The target was a secreted effector protein from an unclassified Bdellovibrio, or possibly one domain of it: MKYISTLLAAVVSLSALPSLATEMSFRCHGRAYEQGFFFRYSVELHDKSASRSRLTTSSGYSDSMDYGWREISSTSKGKFAVDSPFNEYKAFLSQEGRHFNLILVDPVTSVPAEHPPYDRFVCVTDL

The starting design was a minibinder of 78 residues: LKLVYRERKDGVERIFSYAFKNGATLTLTALSDEIVEIRVSKGDVSATRKVPADMEVPDMIADGMDLYMKVLEALAAQ

Co-folded model of the target and the binder:
């Protein structure tokens, strides 16, 4: 058992996905400038079914919100419309290889936020 | 408006539930002797707040109504 897993990890770590129908998942964590406010996206990319994302937030160590799984698809500019952790903005995830950038825009003008209210956004891939 | 009480016999958790006509629910869950979780959910959307267990129940429900509005706002934005 272990020796088979070790060989697969050493030889085919990046190519083990073809038999899984290109299922990939990401977890992205963000930190707002507001003390104690954090947010997380879970993103699942599927080949033969709708891809989806899920936003959760926590504030003041006492409050949390789960926006639930939301079906997503690429927009014309390679962006995915997602739930926003900030009420005054619409949010998009913009894929850059195996990472996502969070883009916040004014919901009326679609102009990107000049001073977005977060100072950290980091994604990791679940393999 | 209907109140539903649920109590776990293993003593781990006490659940107070309220079902709104629109399918939303408000629940109070004892996480410990000192902390109650207020939860509102509808569909896949939910919001929670942890409050001191000695808070008066009407105040817990008022806090729950604030969470209810947040859940409705999030659903309307979808």
């Amino acid at each position: 058992m272990k020796y088979i897993s070790t060989l697969l990890a050493a030889v085919v770590s990046l190519s083990a996905l073809p038999s899984l129908a290109t299922e990939m998942s990401f977890r992205c964590h963000g930190r707002a400038y507001e003390q104690g406010f954090f947010f997380r996206y879970s993103v699942e990319l599927h080949d033969k079914s709708a891809s989806r994302s899920r936003l959760t937030t926590s504030s003041g160590y006492s409050d949390s919100m789960d926006y639930g799984w939301r079906e997503i698809s690429s927009t014309s500019k390679g962006k995915f419309a997602v739930d926003s952790p900030f009420n005054e903005y619409k949010a998009f995830l913009s894929q850059e290889g195996r990472h996502f950038n969070l883009i916040l825009v004014d919901p009326v003008t679609s102009v990107p936020a000049e001073h977005p209210p977060y100072d950290r956004f980091v994604c990791v891939t679940d393999l | 408006l209907k109140l539903v009480y649920r109590e776990r016999k293993d003593g781990v958790e006490r659940i107070f539930s309220y079902a709104f006509k629109n399918g939303a629910t408000l629940t109070l869950t004892a996480l410990s002797d000192e902390i109650v979780e207020i939860r509102v959910s509808k569909g896949d959307v939910s919001a929670t707040r942890k409050v001191p267990a000695d808070m008066e129940v009407p105040d817990m429900i008022a806090d729950g109504m604030d969470l209810y509005m947040k859940v409705l706002e999030a659903l309307a934005a979808q």

The site ran along a target strand, Ser62 to Asp66, and into loops holding Tyr67 to Arg70, Asp83 and Asn87. The binding effects and structures described here were all predicted by computation, and none was measured.

The binder laid its fifth strand alongside the target's, with backbone hydrogen bonds joining its Lys50, Thr48, Ser46 and loop residue Asp44 to target Ser62, Ser64, Asp66 and Gly68, respectively. Binder Arg49 formed a salt bridge with target Asp63, binder Ala47 rested on target Met65, and binder Val45 and Ala74 met target Tyr67. Each mutant was made from the best binder so far, the running best.

The first mutant had tyrosine in place of Arg49, and it was expected to be a far weaker binder. The arginine had lain against target Asp63 and paired with its negative charge. Tyrosine offered no positive charge, so the lost salt bridge was a likely cause, although the mutant could not be placed reliably on the target.

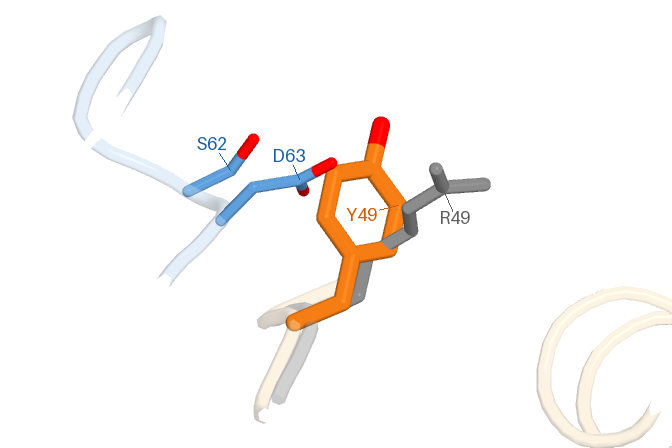
Tyrosine in place of Arg49 is overlaid on the earlier pose, with the old side chain gray, the new one orange, and target Ser62 and Asp63 blue. In every panel, a dashed line is a polar contact in that particular model; the description keeps to bonds found in a majority of the models.

Aspartate in place of Asn22 was predicted to stabilize the complex greatly. Neither residue at this loop position kept a steady contact with the target, so the contacts did not explain the gain. An effect on the binder's own fold or charge was one possibility. This mutant became the running best. In its model, binder Asp44 and Ala47 only grazed the target, while binder Gln78 leaned on target Arg70.

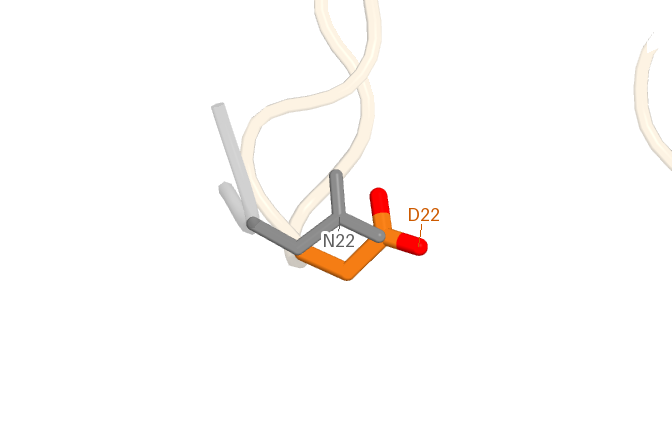
Aspartate in place of Asn22 is shown, with no target residue near enough to draw.

Next came glutamate in place of Asp44, serine in place of Lys50 and arginine in place of Gln78, together expected to leave affinity about the same. Binder Glu44 made a backbone hydrogen bond with target Gly68, and binder Ser50 kept the one with target Ser62. The new arginine bonded to the backbone of target Tyr67 and formed a salt bridge with target Asp83, but repulsion from nearby target Arg70 may have offset this. None of the three was kept.

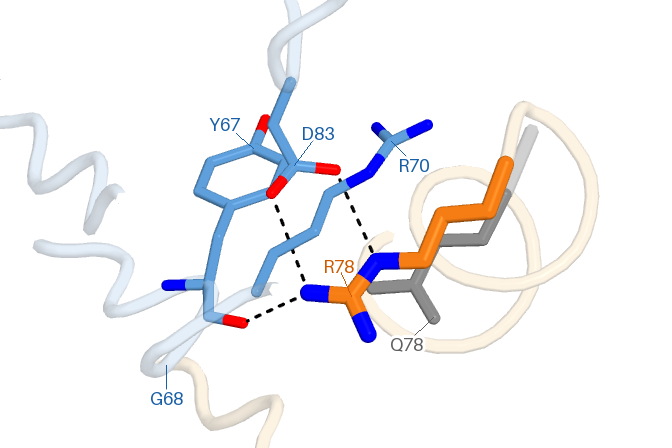
Arginine in place of Gln78 is shown with target Tyr67, Gly68, Arg70 and Asp83.

Phenylalanine in place of Asp44 was expected to reduce affinity. The aspartate had brushed the target from Asp66 to Trp69; the ring gained no real packing and lost touch with target Trp69. Binder Gln78 picked up a hydrogen bond to target Arg70, but a poorly buried hydrophobic group in the loop may have cost more.

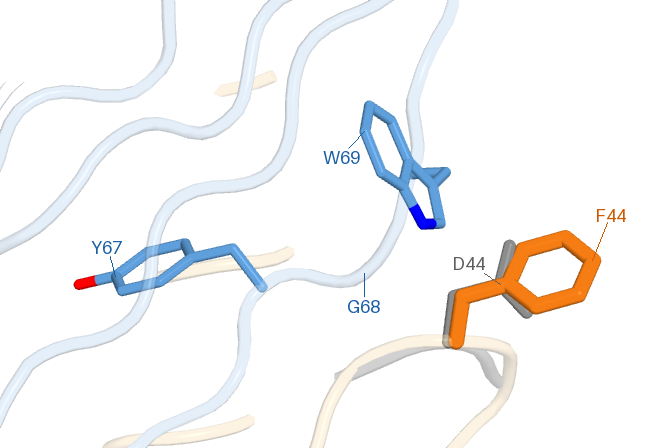
Phenylalanine in place of Asp44 appears beside target Tyr67, Gly68 and Trp69.

With histidine in place of Thr48, the complex was predicted to be sharply destabilized. The threonine had held target Ser64 through backbone pairing and a further hydrogen bond, and the mutant found no dependable binding position. Threonine's branched shape and short hydroxyl probably suited the paired strands better than a bulky ring.

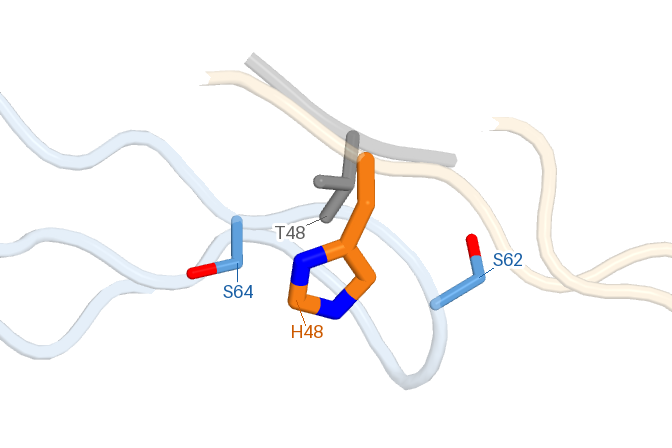
Histidine in place of Thr48 is shown with target Ser62 and Ser64.

A mutant combining methionine in place of Lys50, arginine in place of Val71 and arginine in place of Gln78 was expected to be a much weaker binder. Its placement on the target was uncertain. Binder Val71, on the helix, had lightly touched target Met65, and a long charged chain may have fitted badly in that hydrophobic spot, though this substitution was not tested alone.

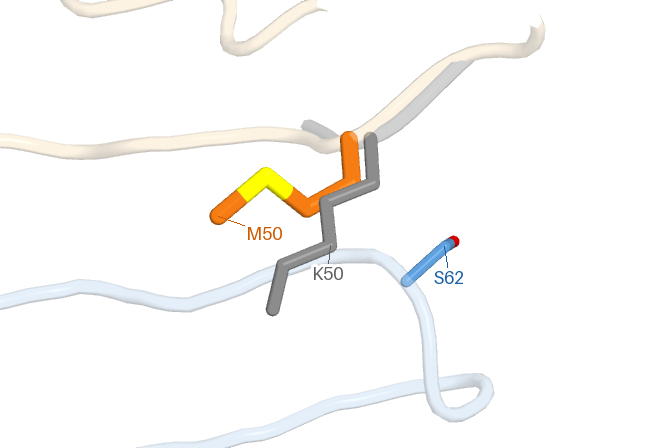
Methionine in place of Lys50 is overlaid on the earlier pose beside target Ser62.

Aspartate in place of Gln78 was predicted to destabilize the complex. The binder's last residue no longer rested against target Arg70 and only skimmed target Asp83. Shorter reach, and a negative charge near another aspartate, plausibly accounted for the loss.

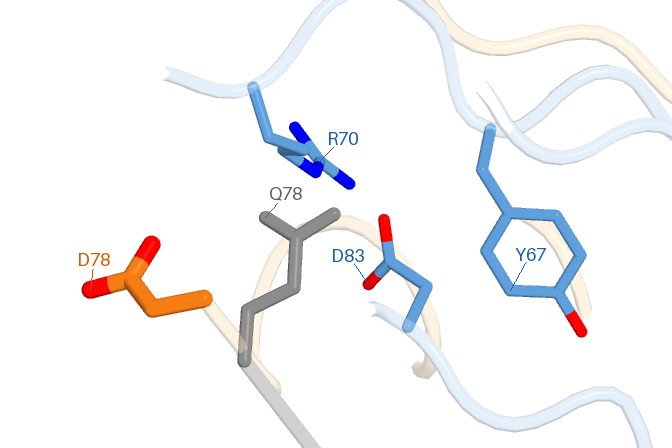
Aspartate in place of Gln78 appears with target Tyr67, Arg70 and Asp83.

Arginine in place of Ala47 was expected to reduce affinity severely. The alanine had sat midway along the binder's strand, just touching target Ser64 and Met65. No convincing complex emerged, suggesting that there was too little room for a long, charged side chain.

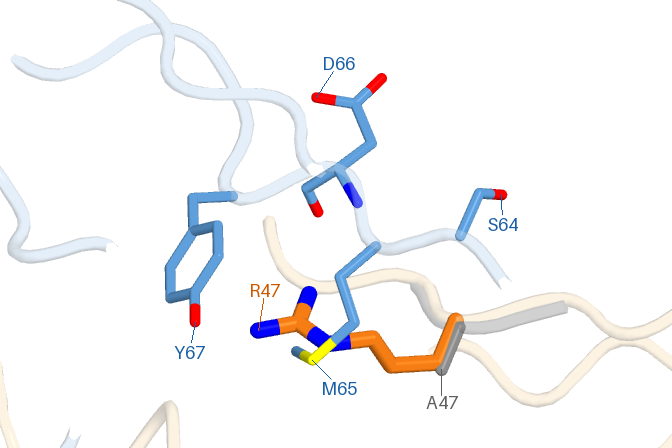
Arginine in place of Ala47 is overlaid on the earlier pose along target Ser64 to Tyr67.

The next mutant carried glycine in place of Asp44, phenylalanine in place of Ala74 and tyrosine in place of Gln78, a set predicted to destabilize the complex greatly. On the helix, phenylalanine reached target Met65 and Arg70 as well as Tyr67, so broader contact did not guarantee improvement. The new tyrosine only grazed target Arg70, and the glycine remained loosely engaged. Crowding, lost packing at the binder's end or a floppier loop could each have contributed.

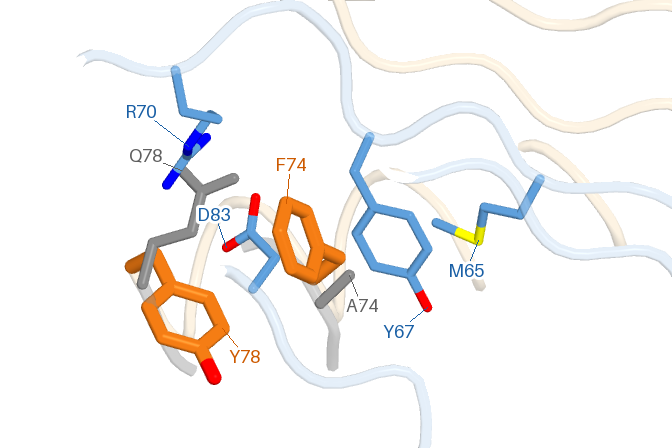
Phenylalanine in place of Ala74 and tyrosine in place of Gln78 appear with target Met65, Tyr67, Arg70 and Asp83.

Asparagine in place of Asp44, threonine in place of Ser46 and phenylalanine in place of Lys70 were expected to make a far weaker binder. Binder Ser46 had paired with the backbone of target Asp66, while binder Lys70 had brushed target Asp63 and Met65. Removing a positive charge near that acidic patch may have hurt, but the mutant had no reliable bound model, and the substitutions' effects could not be separated.

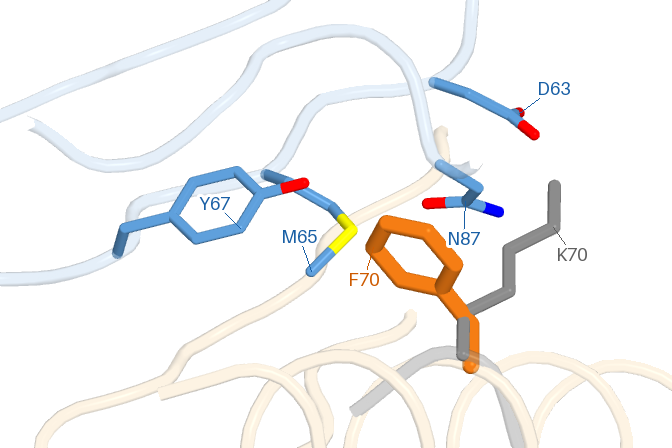
Phenylalanine in place of Lys70 is overlaid on the earlier pose near target Asp63, Met65, Tyr67 and Asn87.

Aspartate in place of Ala47 was predicted to destabilize the complex severely. The alanine's light contact with target Met65 gave way to an uncertain placement. Both charges had now fared badly here, which pointed to a need for something small and nonpolar.

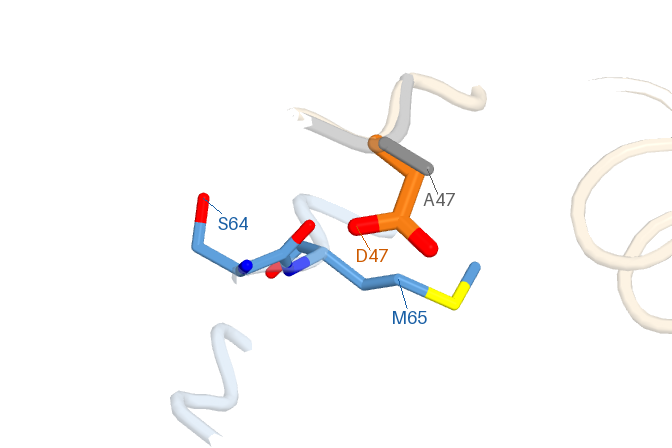
Aspartate in place of Ala47 is overlaid on the earlier pose beside target Ser64 and Met65.

With lysine in place of Val45, affinity was expected to be greatly reduced. The valine had packed against the ring of target Tyr67, and the mutant settled into no clear binding position. A flexible, charged chain was presumably a poor replacement for a compact hydrophobic one well suited to a strand.

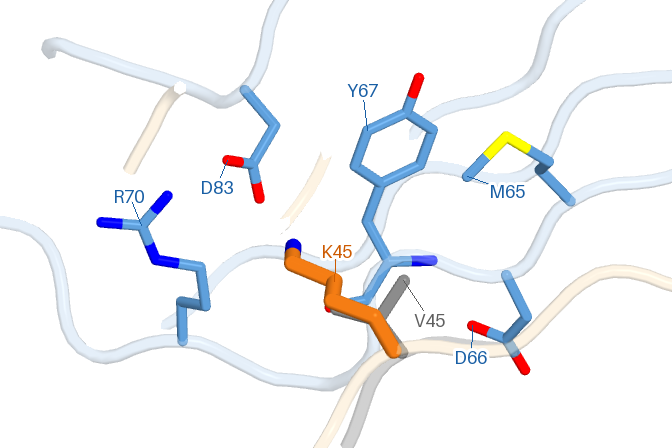
Lysine in place of Val45 is overlaid on the earlier pose near target Met65, Tyr67, Arg70 and Asp83.

Then came alanine in place of Val45, glutamate in place of Arg49 and asparagine in place of Ala74, a mutant expected to be a much weaker binder. It yielded no trustworthy complex. Both hydrophobic partners of target Tyr67 had changed, and a negative charge had replaced the positive partner of target Asp63; any of these could have done the damage.

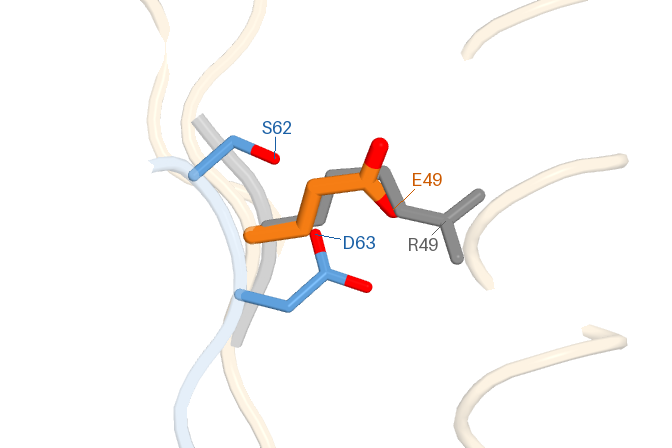
Glutamate in place of Arg49 is overlaid on the earlier pose beside target Ser62 and Asp63.

Asparagine in place of Asp44, histidine in place of Arg49 and arginine in place of Lys70 were together expected to reduce affinity sharply. The asparagine rested on target Gly68 and bonded to its backbone, and binder Arg70 kept the lysine's light contacts. The histidine made a hydrogen bond to target Asp63 but no salt bridge, again suggesting, without isolating it, that the charge mattered.

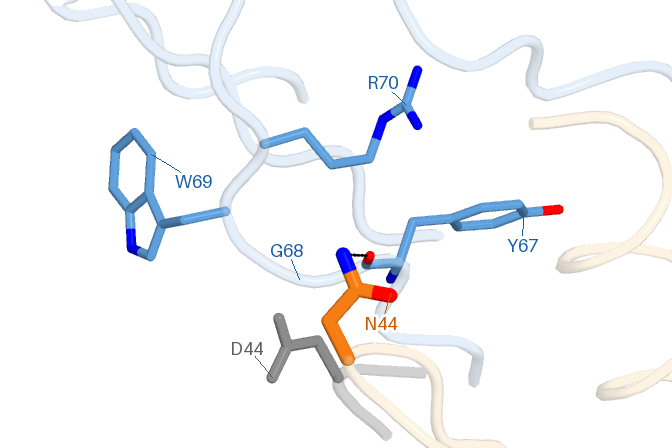
Asparagine in place of Asp44 appears with target Tyr67, Gly68, Trp69 and Arg70.

A mutant with alanine in place of Asp44, leucine in place of Arg49 and arginine in place of Lys50 was expected to be a far weaker binder. Its bound position could not be established. Leucine could not pair with the charge of target Asp63, and an arginine one step along the strand would probably have pointed the other way, unable to stand in.

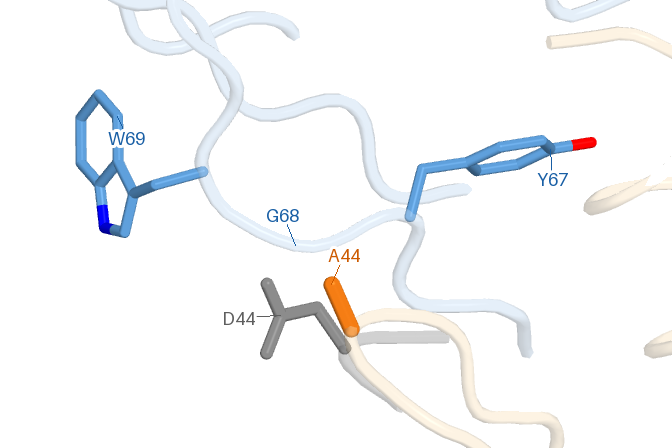
Alanine in place of Asp44 is overlaid on the earlier pose near target Tyr67, Gly68 and Trp69.

Lysine in place of Pro58, valine in place of Ala74 and arginine in place of Gln78 were expected to enhance affinity. Valine packed against target Met65 as well as Tyr67, extending the alanine's hydrophobic contact. Arginine still lay against target Arg70 and added links to target Asp83 and the backbone of target Tyr67. Binder position 58 had no lasting target contact, though removing proline may have affected the helix. No substitution could be credited alone, and all three entered the running best.

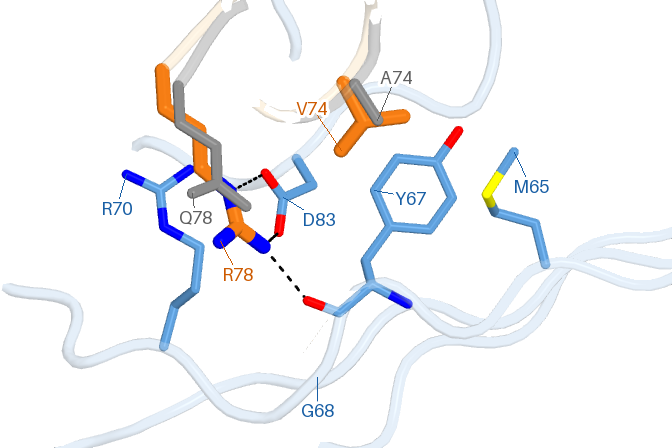
Arginine in place of Gln78 and valine in place of Ala74 appear with target Met65, Tyr67, Arg70 and Asp83.

With asparagine in place of Arg8, serine in place of Ala62 and glutamine in place of Arg78, predicted stability was essentially unchanged. The first two positions made no steady target contact. The restored glutamine kept the bond to the backbone of target Tyr67 and exchanged the salt bridge with target Asp83 for a hydrogen bond, so a positive charge seemed dispensable here. The running best stayed as it was.

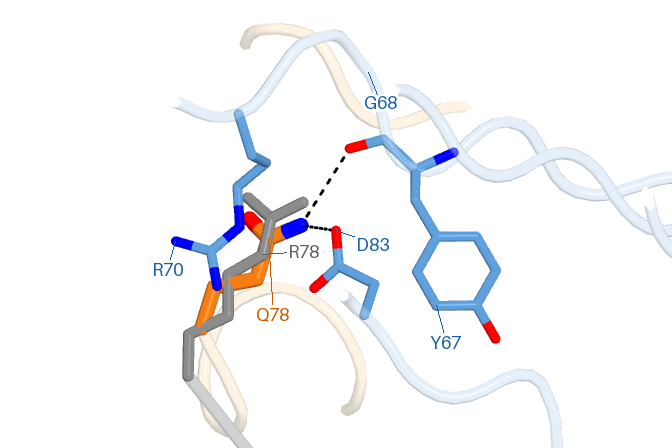
Glutamine in place of Arg78 is shown with target Tyr67, Gly68, Arg70 and Asp83.

Glycine in place of Asp44, glutamine in place of Arg49 and serine in place of Glu73 were predicted to destabilize the complex greatly. The binder shifted, the glycine stayed in only faint contact, and the serine lost the glutamate's light touch on target Asn87. The glutamine merely brushed target Ser62 and Asp63, making the missing salt bridge a likely, if unproven, cause.

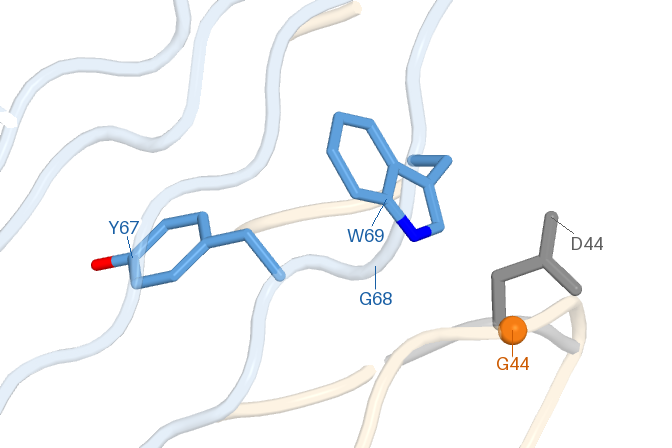
Glycine in place of Asp44 appears beside target Tyr67, Gly68 and Trp69.

The best design overall carried aspartate in place of Asn22, lysine in place of Pro58, valine in place of Ala74 and arginine in place of Gln78. Its interface was modelled with confidence, and it was expected to be a far stronger binder than the starting design.

Its sequence was: LKLVYRERKDGVERIFSYAFKDGATLTLTALSDEIVEIRVSKGDVSATRKVPADMEVKDMIADGMDLYMKVLEVLAAR

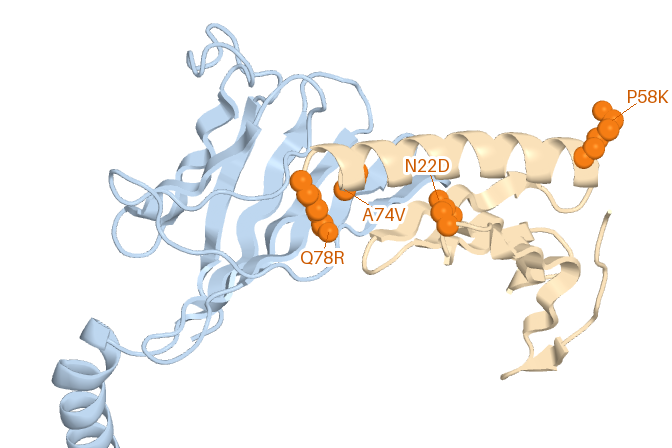
The whole final complex shows the target in pale blue and the binder in pale orange, with side chains that differ from the start as orange spheres.

The predictions favored a binder whose strand, through Ser46, Thr48 and Lys50, paired with the target's backbone from Ser62 to Asp66. Along it they favored arginine at 49 for target Asp63, threonine at 48 for target Ser64, a small nonpolar residue at 47 for target Met65, and valine at 45 for target Tyr67. Beyond the strand, they were consistent with a modest hydrophobic side chain at binder position 74 and either glutamine or arginine at 78. They also strongly favored aspartate at binder position 22, for reasons the contacts did not reveal.

On the binder, they argued against charge at 47, lysine at 45, histidine at 48, phenylalanine at 44 and aspartate at 78. Most consistently, they argued against giving up Arg49 and its salt bridge to target Asp63.